A patch of protein surface that mixes aromatic rings with positive charges poses a double problem: a binder must shield the rings from water while leaving the charges solvated or paired. The target here, NADH dehydrogenase [ubiquinone] 1 beta subcomplex subunit 7, presented such a patch to an antibody Fv.

Target sequence: MGSSDQSEMIASREDMKRAKLDIGYRDFCAHLLIPLNECRRKSFYLPWKCGHERHVYEKCQYKEYMKRVASVKASKGDGH

Starting design: VH: QITLKESGPTLVKPTQTLTLTCTFSGFSLSTDDVNLSWIRQPPGKALEWLASILSSDDKVYNPSLKSRLTVTKDTSKNQVVLTMTNMDPVDTATYYCARVYLSYLDYWGQGTLVTVSS VL: DIQMTQSPSSLSTSVGDRVTITCRASQDYNSPVAWYQQKPGKAPKLLIYDTDNLQSGVASRFSGSGSGTDFTFTISSLQPEDVATYFCQQVGDSQMTFGQGTKLEIK

This is the structural model for those sequences.
Amino acid sequence: MGSSDQSEMIASREDMKRAKLDIGYRDFCAHLLIPLNECRRKSFYLPWKCGHERHVYEKCQYKEYMKRVASVKASKGDGH
Amino acid sequence: QITLKESGPTLVKPTQTLTLTCTFSGFSLSTDDVNLSWIRQPPGKALEWLASILSSDDKVYNPSLKSRLTVTKDTSKNQVVLTMTNMDPVDTATYYCARVYLSYLDYWGQGTLVTVSS
Amino acid sequence: DIQMTQSPSSLSTSVGDRVTITCRASQDYNSPVAWYQQKPGKAPKLLIYDTDNLQSGVASRFSGSGSGTDFTFTISSLQPEDVATYFCQQVGDSQMTFGQGTKLEIK
């Protein structure tokens, strides 16, 4: 359906600026990173906190990685 | 509308246990997703964080003081209690309770001076 | 342990001058910094939260900036009522940490 990652961004530029996300983290999963960062900060970065927020963010990152792998394979398929 | 106030003894002898109560109003530790922290300040010196109690009832302590500190809450009374054992004259300070929203202290009590001397 | 090193420890300058105070974290915890003003005999007052956001009711001459481990607090034009001690603060590694403070005076 959609052709590229850029056409399906969920977090707005304003939301990402307001949350002060580093440029390298302003991707399709940014909308899940914002609540994860807030959870970590209010829980004093305790290692047993924020498991749910971490899981959904990591799952998004894995899905986006697999999309990039599939895209690269399709562009380099039978180039011959 | 949001207030916090520290109460407890103002004079403590060395080796005694200090118990301070923070009574607050205008917010709820059980429903408002905020935390409460205890901070102290010796006269003329820097602020030192002691402990925090989270809305989840998790407790976080300054590692250098952890063996001496206990923090508890009673959400039905809007109170948080700090207990600090084995007081010493170097523990003389103004003790504050403060509300934590995310990672910053937006409302503070007026503080209470606790003097530890013979 | 997290340490916040604040510089300078004291500063004496003139009304109208620009004041710059820096705060360096010993490690990068991807955590914002807050800045507080404390006048003698009073509890600290939050001025700047989330590194660069002005707290409600705080004068616009106060500002904050920074990222990573290096953070800056600025008073664009010093006023007589700004005589106070200023502290930075951060949360990370299961701890809350304050800078040692900067005492600001008018000469």
């Amino acid at each position: 359906m959609g052709s590229s990652d850029q056409s399906e961004m969920i977090a707005s530029r304003e939301d990402m600026k307001r949350a002060k996300l580093d440029i390298g983290y302003r991707d399709f999963c940014a909308h899940l990173l914002i609540p994860l960062n807030e959870c970590r900060r209010k829980s004093f970065y305790l290692p047993w906190k924020c498991g749910h927020e971490r899981h959904v963010y990591e799952k998004c990152q894995y899905k986006e990685y697999m999309k990039r792998v599939a895209s690269v394979k399709a562009s380099k398929g039978d180039g011959h | 509308q949001i207030t916090l106030k520290e109460s407890g003894p103002t004079l403590v002898k060395p080796t005694q246990t200090l118990t301070l109560t923070c009574t607050f109003s205008g917010f709820s530790l059980s429903t408002d997703d905020v935390n409460l922290s205890w901070i102290r300040q010796p006269p003329g010196k820097a602020l030192e964080w002691l402990a925090s109690i989270l809305s989840s009832d998790d407790k976080v302590y300054n590692p250098s003081l952890k063996s001496r500190l206990t923090v508890t809450k009673d959400t039905s009374k809007n109170q948080v209690v700090l207990t600090m054992t084995n007081m010493d004259p170097v523990d003389t300070a103004t003790y504050y309770c403060a509300r934590v929203y995310l990672s910053y202290l937006d409302y503070w009590g007026q503080g209470t001076l606790v003097t530890v001397s013979s | 342990d997290i340490q916040m090193t604040q510089s300078p420890s004291s500063l004496s300058t003139s009304v109208g001058d620009r004041v710059t105070i820096t705060c360096r974290a010993s490690q990068d915890y991807n955590s914002p910094v807050a800045w507080y003003q404390q006048k003698p005999g009073k509890a600290p007052k939050l001025l700047i939260y989330d590194t660069d956001n002005l707290q409600s009711g705080v004068a616009s001459r106060f500002s904050g900036s920074g990222s990573g481990t290096d953070f800056t607090f600025t008073i664009s034009s010093l006023q007589p009522e700004d005589v106070a001690t200023y502290f930075c603060q951060q949360v990370g590694d299961s701890q809350m940490t304050f800078g040692q403070g900067t005492k600001l005076e008018i000469k």

Numbering is sequential along each chain, not by an antibody scheme. Binder residues carry the prefix VH or VL, and unprefixed residues belong to the target. The site included Lys20, Phe44, Tyr45, Leu46 and Lys49 in loops, with Arg41 and Lys42 on a helix. All structures and binding outcomes were computed predictions, not measurements.

## Trial 1: VL 50 and 53

VL D50F + VL N53T altered CDR-L2. The aspartate had lain against Lys20, forming a salt bridge and a backbone hydrogen bond, while the asparagine only grazed it. Predicted binding went down relative to the starting design, which was retained.

The variant could not be placed reliably on the target. Replacing a lysine's charged partner with a bulky ring was a plausible cause, although neither edit was tried alone.

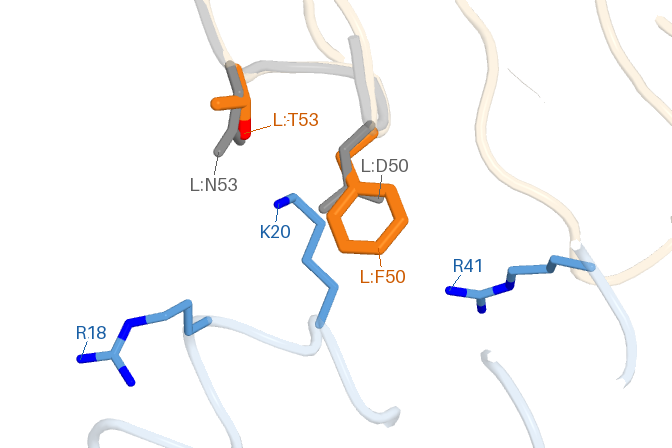
VL D50F + VL N53T overlaid on the earlier pose near Arg18, Lys20 and Arg41, with old side chains gray, new ones orange and target residues blue. Each close-up shows one of several predicted models, with close polar atoms joined by dashes; the discussion ignores those that don't recur across predictions.

## Trial 2: VH 35 and VL 53

VH N35D + VL N53K gave charges to neutral positions. VH Asn35 had hydrogen-bonded to the Lys42 backbone, and VL Asn53 had brushed Lys20. Following these edits, the Fv was predicted to bind far more weakly, and both were dropped.

No dependable pose emerged. The aspartate may have buried a charge beside Phe44, and the new lysine may have repelled Lys20.

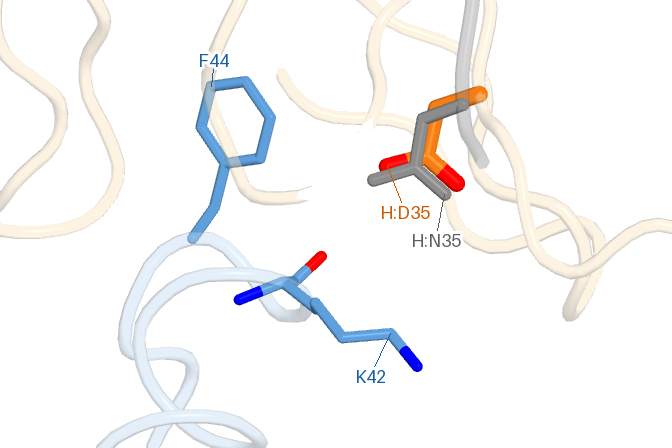
VH N35D beside Lys42 and Phe44.

## Trial 3: VH 58 and VL 93

VH D58N + VL D93I removed negative charge. VH Asp58 had formed a salt bridge with Lys49 and a hydrogen bond with Trp48, whereas VL Asp93 scarcely reached Phe44 and Tyr45. The pair was computed to be strongly affinity-reducing and was discarded.

Without a trustworthy model of the complex, the contacts could not explain the loss or assign it to either edit.

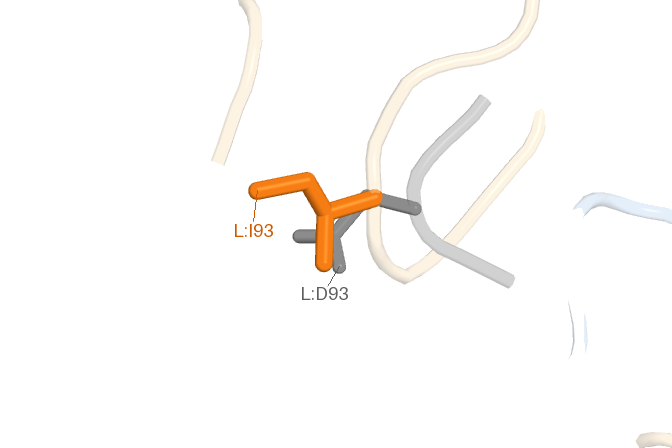
VL D93I overlaid on the earlier pose, with no target residue close enough to draw.

## Trial 4: VH 103 and VL 94

VH S103T + VL S94G changed the third CDR of each chain. VH Ser103 had lightly touched Arg41, and VL Ser94 had shared a backbone-to-backbone hydrogen bond with Phe44. Predicted binding went up, and this became the best design so far.

VH Thr103 packed against Arg41, and VL Gly94 kept the backbone bond. VH Val100 replaced VH Trp49 against Phe44, while VH Ser56 lost its hydrogen bond to Lys49. Threonine's added methyl group, glycine's backbone freedom or both may have improved the fit.

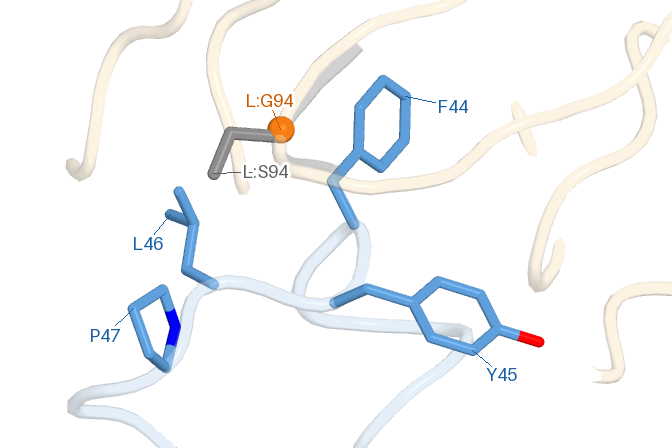
VL S94G beside Phe44, Tyr45, Leu46 and Pro47.

## Trial 5: VH 104 and VL 94

VH Y104F + VL G94Y replaced a tyrosine with no persistent target contact and the glycine bonded to Phe44. After these edits, the Fv was expected to bind more weakly than the best design so far, so neither was kept.

VH Phe104 also lacked a stable contact. VL Tyr94 lay against Tyr45, Leu46 and Pro47 but lost the backbone bond, and VH Leu102 stopped packing against Arg41 and Lys42. The large ring probably hindered the close approach of the backbones.

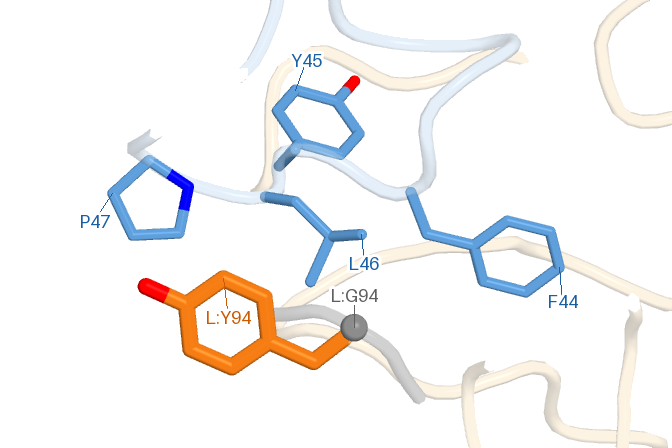
VL G94Y beside Phe44, Tyr45, Leu46 and Pro47.

## Trial 6: VH 58 and VL 32

VH D58P + VL P32Y replaced the aspartate paired with Lys49 and a proline resting on Arg41. The change was approximately affinity-neutral in the model and was not carried forward.

VH Pro58 met Leu46. VL Tyr32 packed against Lys20 and Arg41 and hydrogen-bonded to the Ala19 backbone, while VL Asp50 lost its salt bridge to Lys20. The new contacts may have offset the lost ion pairs.

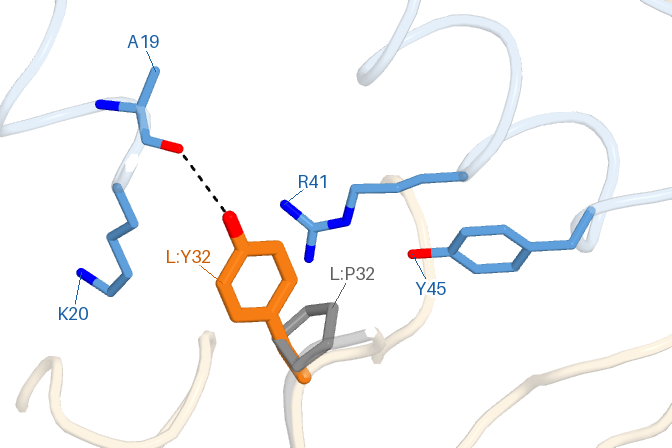
VL P32Y among Ala19, Lys20, Arg41 and Tyr45.

## Trial 7: VH 58 and VL 91

VH D58V + VL V91I again removed the partner of Lys49 and enlarged a valine touching Phe44. Predicted binding stayed about level with the best design so far, which was retained.

VH Val58 only skimmed Leu46 and Lys49, and VL Ile91 remained against Phe44. The Lys49 salt bridge thus appeared dispensable, which cast suspicion on VL D93I in trial 3 without isolating it.

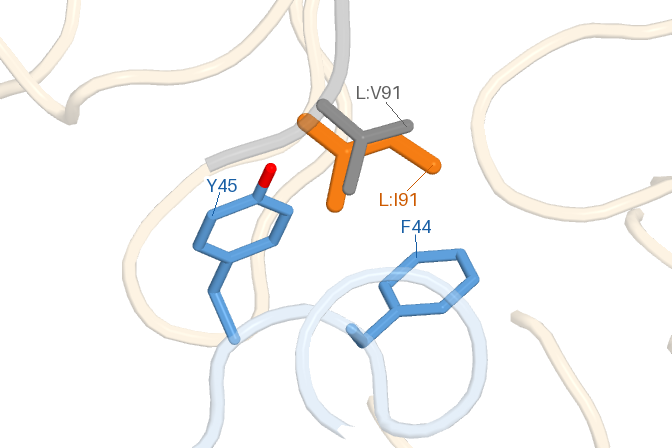
VL V91I beside Phe44 and Tyr45.

## Trial 8: VH 100 and VL 53

VH V100W + VL N53Q enlarged a valine contacting Phe44 and lengthened an asparagine that by now hydrogen-bonded to Lys20. With these edits, the Fv was predicted to bind more weakly, and they were set aside.

VH Trp100 still met Phe44, but VL Gln53 hardly reached Lys20, and VH Asn35 lost its bond to Lys42. Tryptophan may have crowded its neighbours, or glutamine may have been too long for the original bonding geometry.

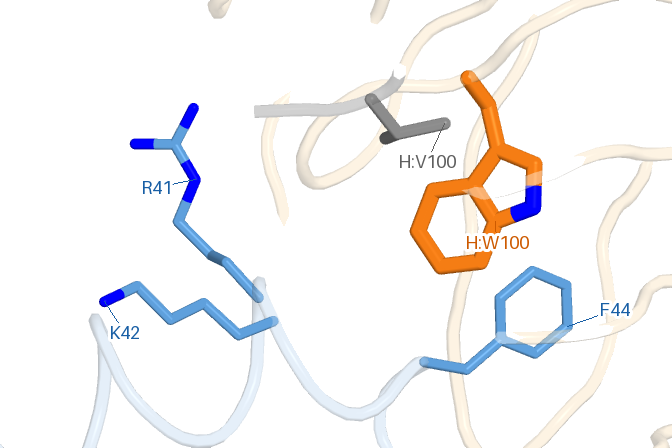
VH V100W near Arg41, Lys42 and Phe44.

## Trial 9: VH 103 and VL 30

VH T103I + VL N30S replaced the threonine against Arg41 and an asparagine with a backbone hydrogen bond to Tyr45. The combination was modelled as affinity-reducing and was not kept.

VH Ile103 still packed against Arg41, but VL Ser30 made only glancing contact with Tyr45. The lost bond was one plausible cost, and the removal of a hydroxyl beside arginine was another.

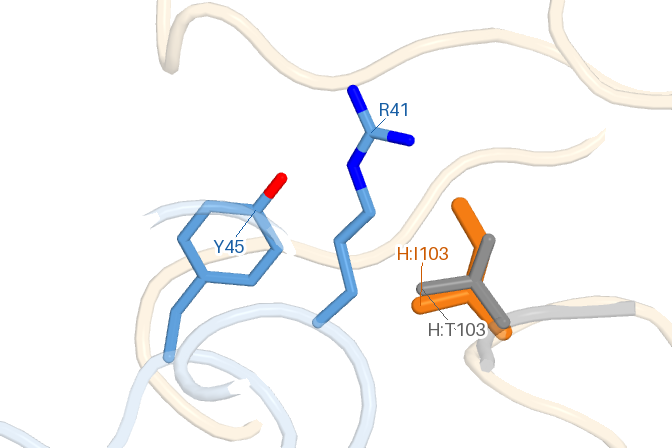
VH T103I beside Arg41 and Tyr45.

## Trial 10: VH 102 and VL 91

VH L102D + VL V91W changed a leucine lying against Arg41 and Lys42 and a valine adjoining Phe44. Predicted binding fell far below that of the best design so far, and the pair was rejected.

The pose was too uncertain to interpret. Arginine and lysine have hydrocarbon stems that leucine can cover and aspartate cannot, so an opposite charge need not help. Tryptophan may also have overfilled a space that accepted isoleucine.

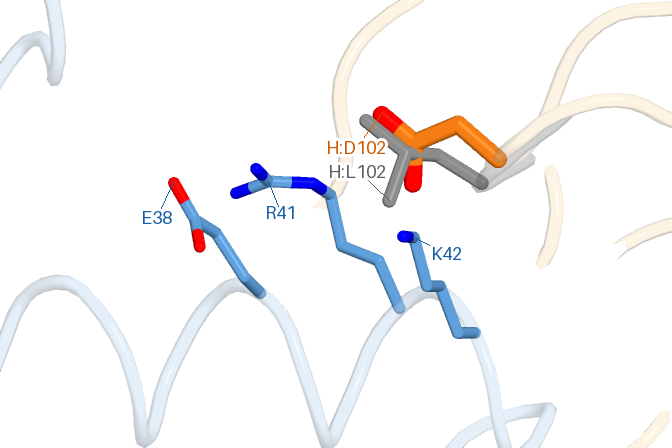
VH L102D near Glu38, Arg41 and Lys42.

## Trial 11: VH 33 and VL 29

VH D33M + VL Y29T removed an aspartate that packed and paired with Lys42, and a tyrosine at the fringe of Tyr45. Following the edits, the Fv was computed to bind more weakly, so both were dropped.

VH Met33 found no lasting contact, VL Thr29 stayed marginal, and VH Trp49 replaced VH Val100 against Phe44. Lost contact with Lys42 or the missing tyrosine ring could have been responsible.

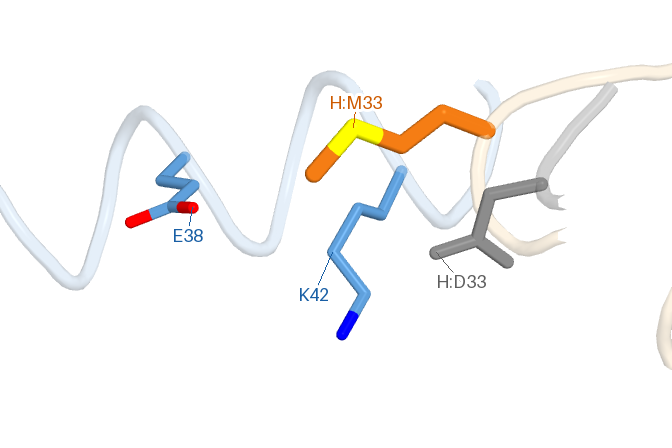
VH D33M near Glu38 and Lys42, with the earlier binder overlaid on the new pose.

## Trial 12: VH 35 and 100

VH N35Y + VH V100L enlarged the asparagine bonded to the Lys42 backbone and the valine against Phe44. This was predicted to be an affinity-enhancing change, and the variant became the best design so far.

VH Tyr35 preserved the hydrogen bond and joined VH Leu100 and VH Trp49 around Phe44, although VH Leu54 lost contact. The Lys42 salt bridge passed from VH Asp33 to VH Asp32. A snugger fit around the ring seemed the likely benefit.

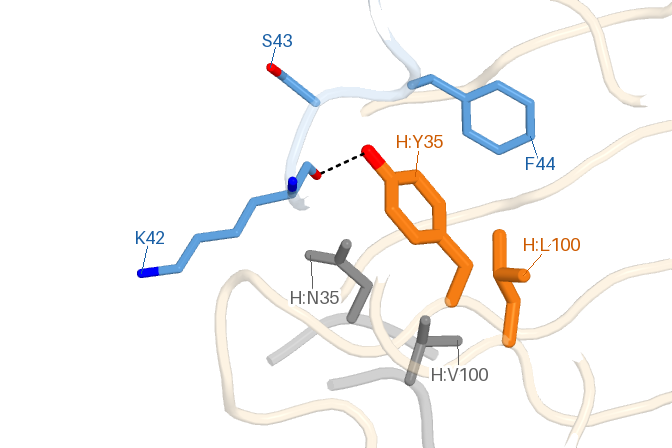
VH N35Y + VH V100L beside Lys42, Ser43 and Phe44.

## Trial 13: VL 30 and 92

VL N30E + VL G92E replaced the asparagine bonded to Tyr45 and a glycine just touching Phe44 and Tyr45. Modelled binding went down against the best design so far, which stood.

VL Glu30 kept the backbone bond and added a hydrogen bond to Tyr25 and a salt bridge to Arg40. VL Glu92 merely brushed Tyr45, while VH Asp32 lost its salt bridge and VH Tyr35 its packing against Phe44. Putting an unpaired charge in place of glycine may have outweighed the gains.

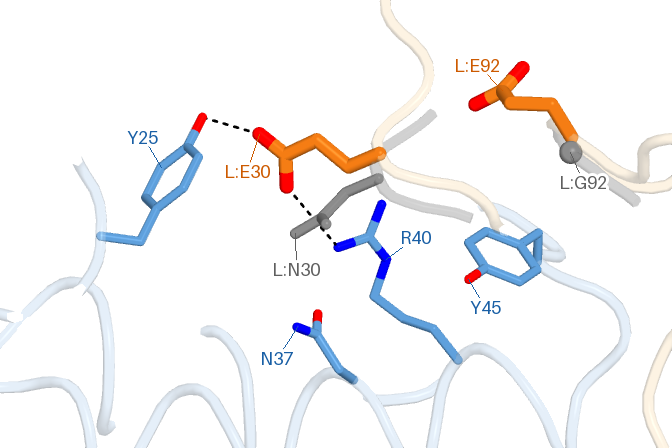
VL N30E + VL G92E near Tyr25, Asn37, Arg40 and Tyr45.

## Trial 14: VH 32 and 35

VH D32Q + VH Y35N neutralized the partner of Lys42 and restored asparagine where tyrosine had contacted Phe44 and the Lys42 backbone. After these edits, the Fv was predicted to bind more strongly and became the best design so far.

VH Gln32 only grazed Lys42, and VH Asn35 held no stable contact, so the local contacts did not explain the gain. Elsewhere, VH Leu54 regained Phe44, VH Thr103 reached Tyr45 and VL Asn30 met Asn37, suggesting that the interface had resettled. Of the trial 12 edits, only VH V100L remained.

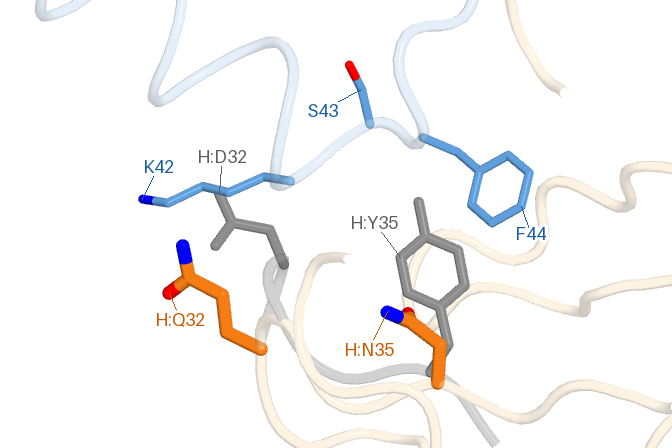
VH D32Q + VH Y35N near Lys42, Ser43 and Phe44.

## Trial 15: VL 31 and 32

VL S31M + VL P32E altered a CDR-L1 serine against Tyr45 and the proline against Arg41. The change was computed to be sharply affinity-reducing and was discarded.

VL Glu32 formed a salt bridge with Lys20, but VL Met31 scarcely touched Tyr45, and the loop lost contacts with Tyr25 and Asn37. The compact original residues had probably supported a loop shape worth more than the new ion pair.

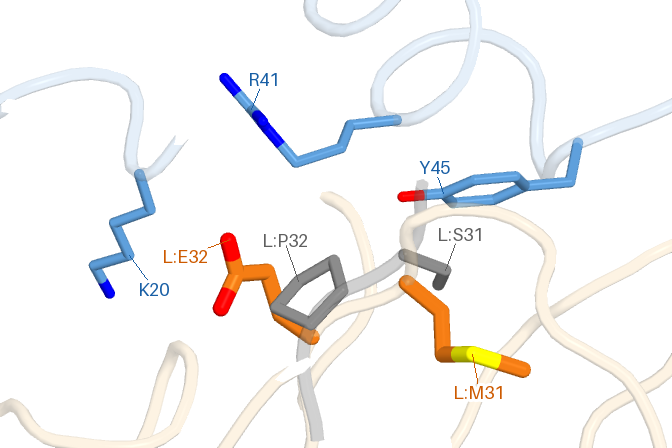
VL S31M + VL P32E near Lys20, Arg41 and Tyr45.

## Trial 16: VL 29 and 95

VL Y29I + VL Q95L replaced a tyrosine now packed against Tyr45 and a glutamine at the edge of Phe44. Predicted binding dropped steeply relative to the best design so far, and neither edit was kept.

VL Ile29 had no persistent contact, and VL Leu95 remained peripheral. VL Asp28 and VL Asn30 lost contacts with Tyr25, as did VH Thr103 with Arg41. The tyrosine may have braced CDR-L1, although an effect of the leucine could not be excluded.

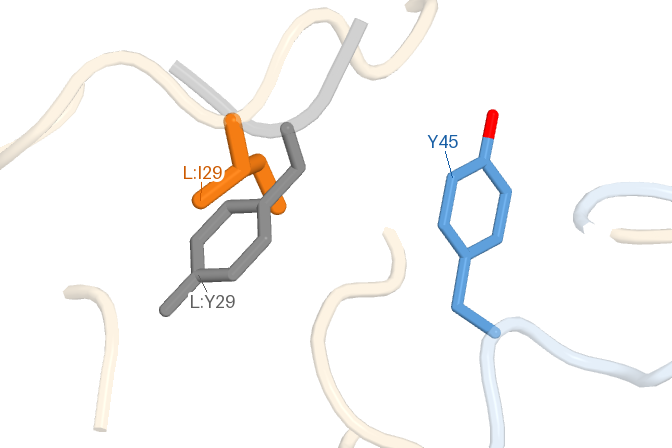
VL Y29I beside Tyr45.

## What the predictions favored

The best design overall came from trial 14 and carried VH D32Q + VH V100L + VH S103T + VL S94G. Its predicted binding was far better than that of the start, and its interface was modelled with moderate confidence.

Final design: VH: QITLKESGPTLVKPTQTLTLTCTFSGFSLSTQDVNLSWIRQPPGKALEWLASILSSDDKVYNPSLKSRLTVTKDTSKNQVVLTMTNMDPVDTATYYCARLYLTYLDYWGQGTLVTVSS VL: DIQMTQSPSSLSTSVGDRVTITCRASQDYNSPVAWYQQKPGKAPKLLIYDTDNLQSGVASRFSGSGSGTDFTFTISSLQPEDVATYFCQQVGDGQMTFGQGTKLEIK

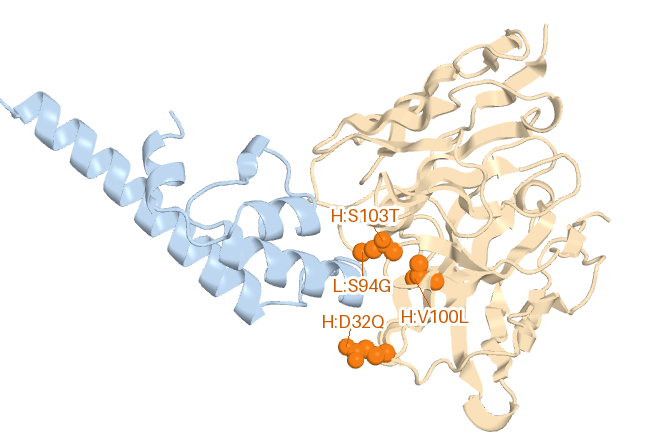
The final complex, with the target pale blue, the binder pale orange and side chains that differ from the start as orange spheres.

Because edits came in pairs, preferences at single positions remained inferences. The predictions favored a largely hydrophobic enclosure for Phe44, built from VH Trp49, VH Ser52, VH Leu54, VH Val60, VH Leu100, VL Val91 and VL Met96. Aliphatic side chains suited VH 100 and VL 91, while glycine at VL 94 allowed backbone bonds to Phe44 and Tyr45. In CDR-L1, aromatic VL Tyr29 and compact VL Asn30, VL Ser31 and VL Pro32 together covered Tyr25, Arg41 and Tyr45.

The basic residues called for different partners. Lys20 was met by polar VL Asp50, VL Asp52 and VL Asn53, whereas Arg41 and Lys42 were held through packing, by VH Thr103, VH Leu102 and VH Asp33. Salt bridges to Lys42 and Lys49 appeared optional.

The predictions argued against large aromatic rings at VH 100, VL 50, VL 91 and VL 94, against new acids at VH 35, VH 102 and VL 92, and against trading the fit of CDR-L1 for an extra ion pair.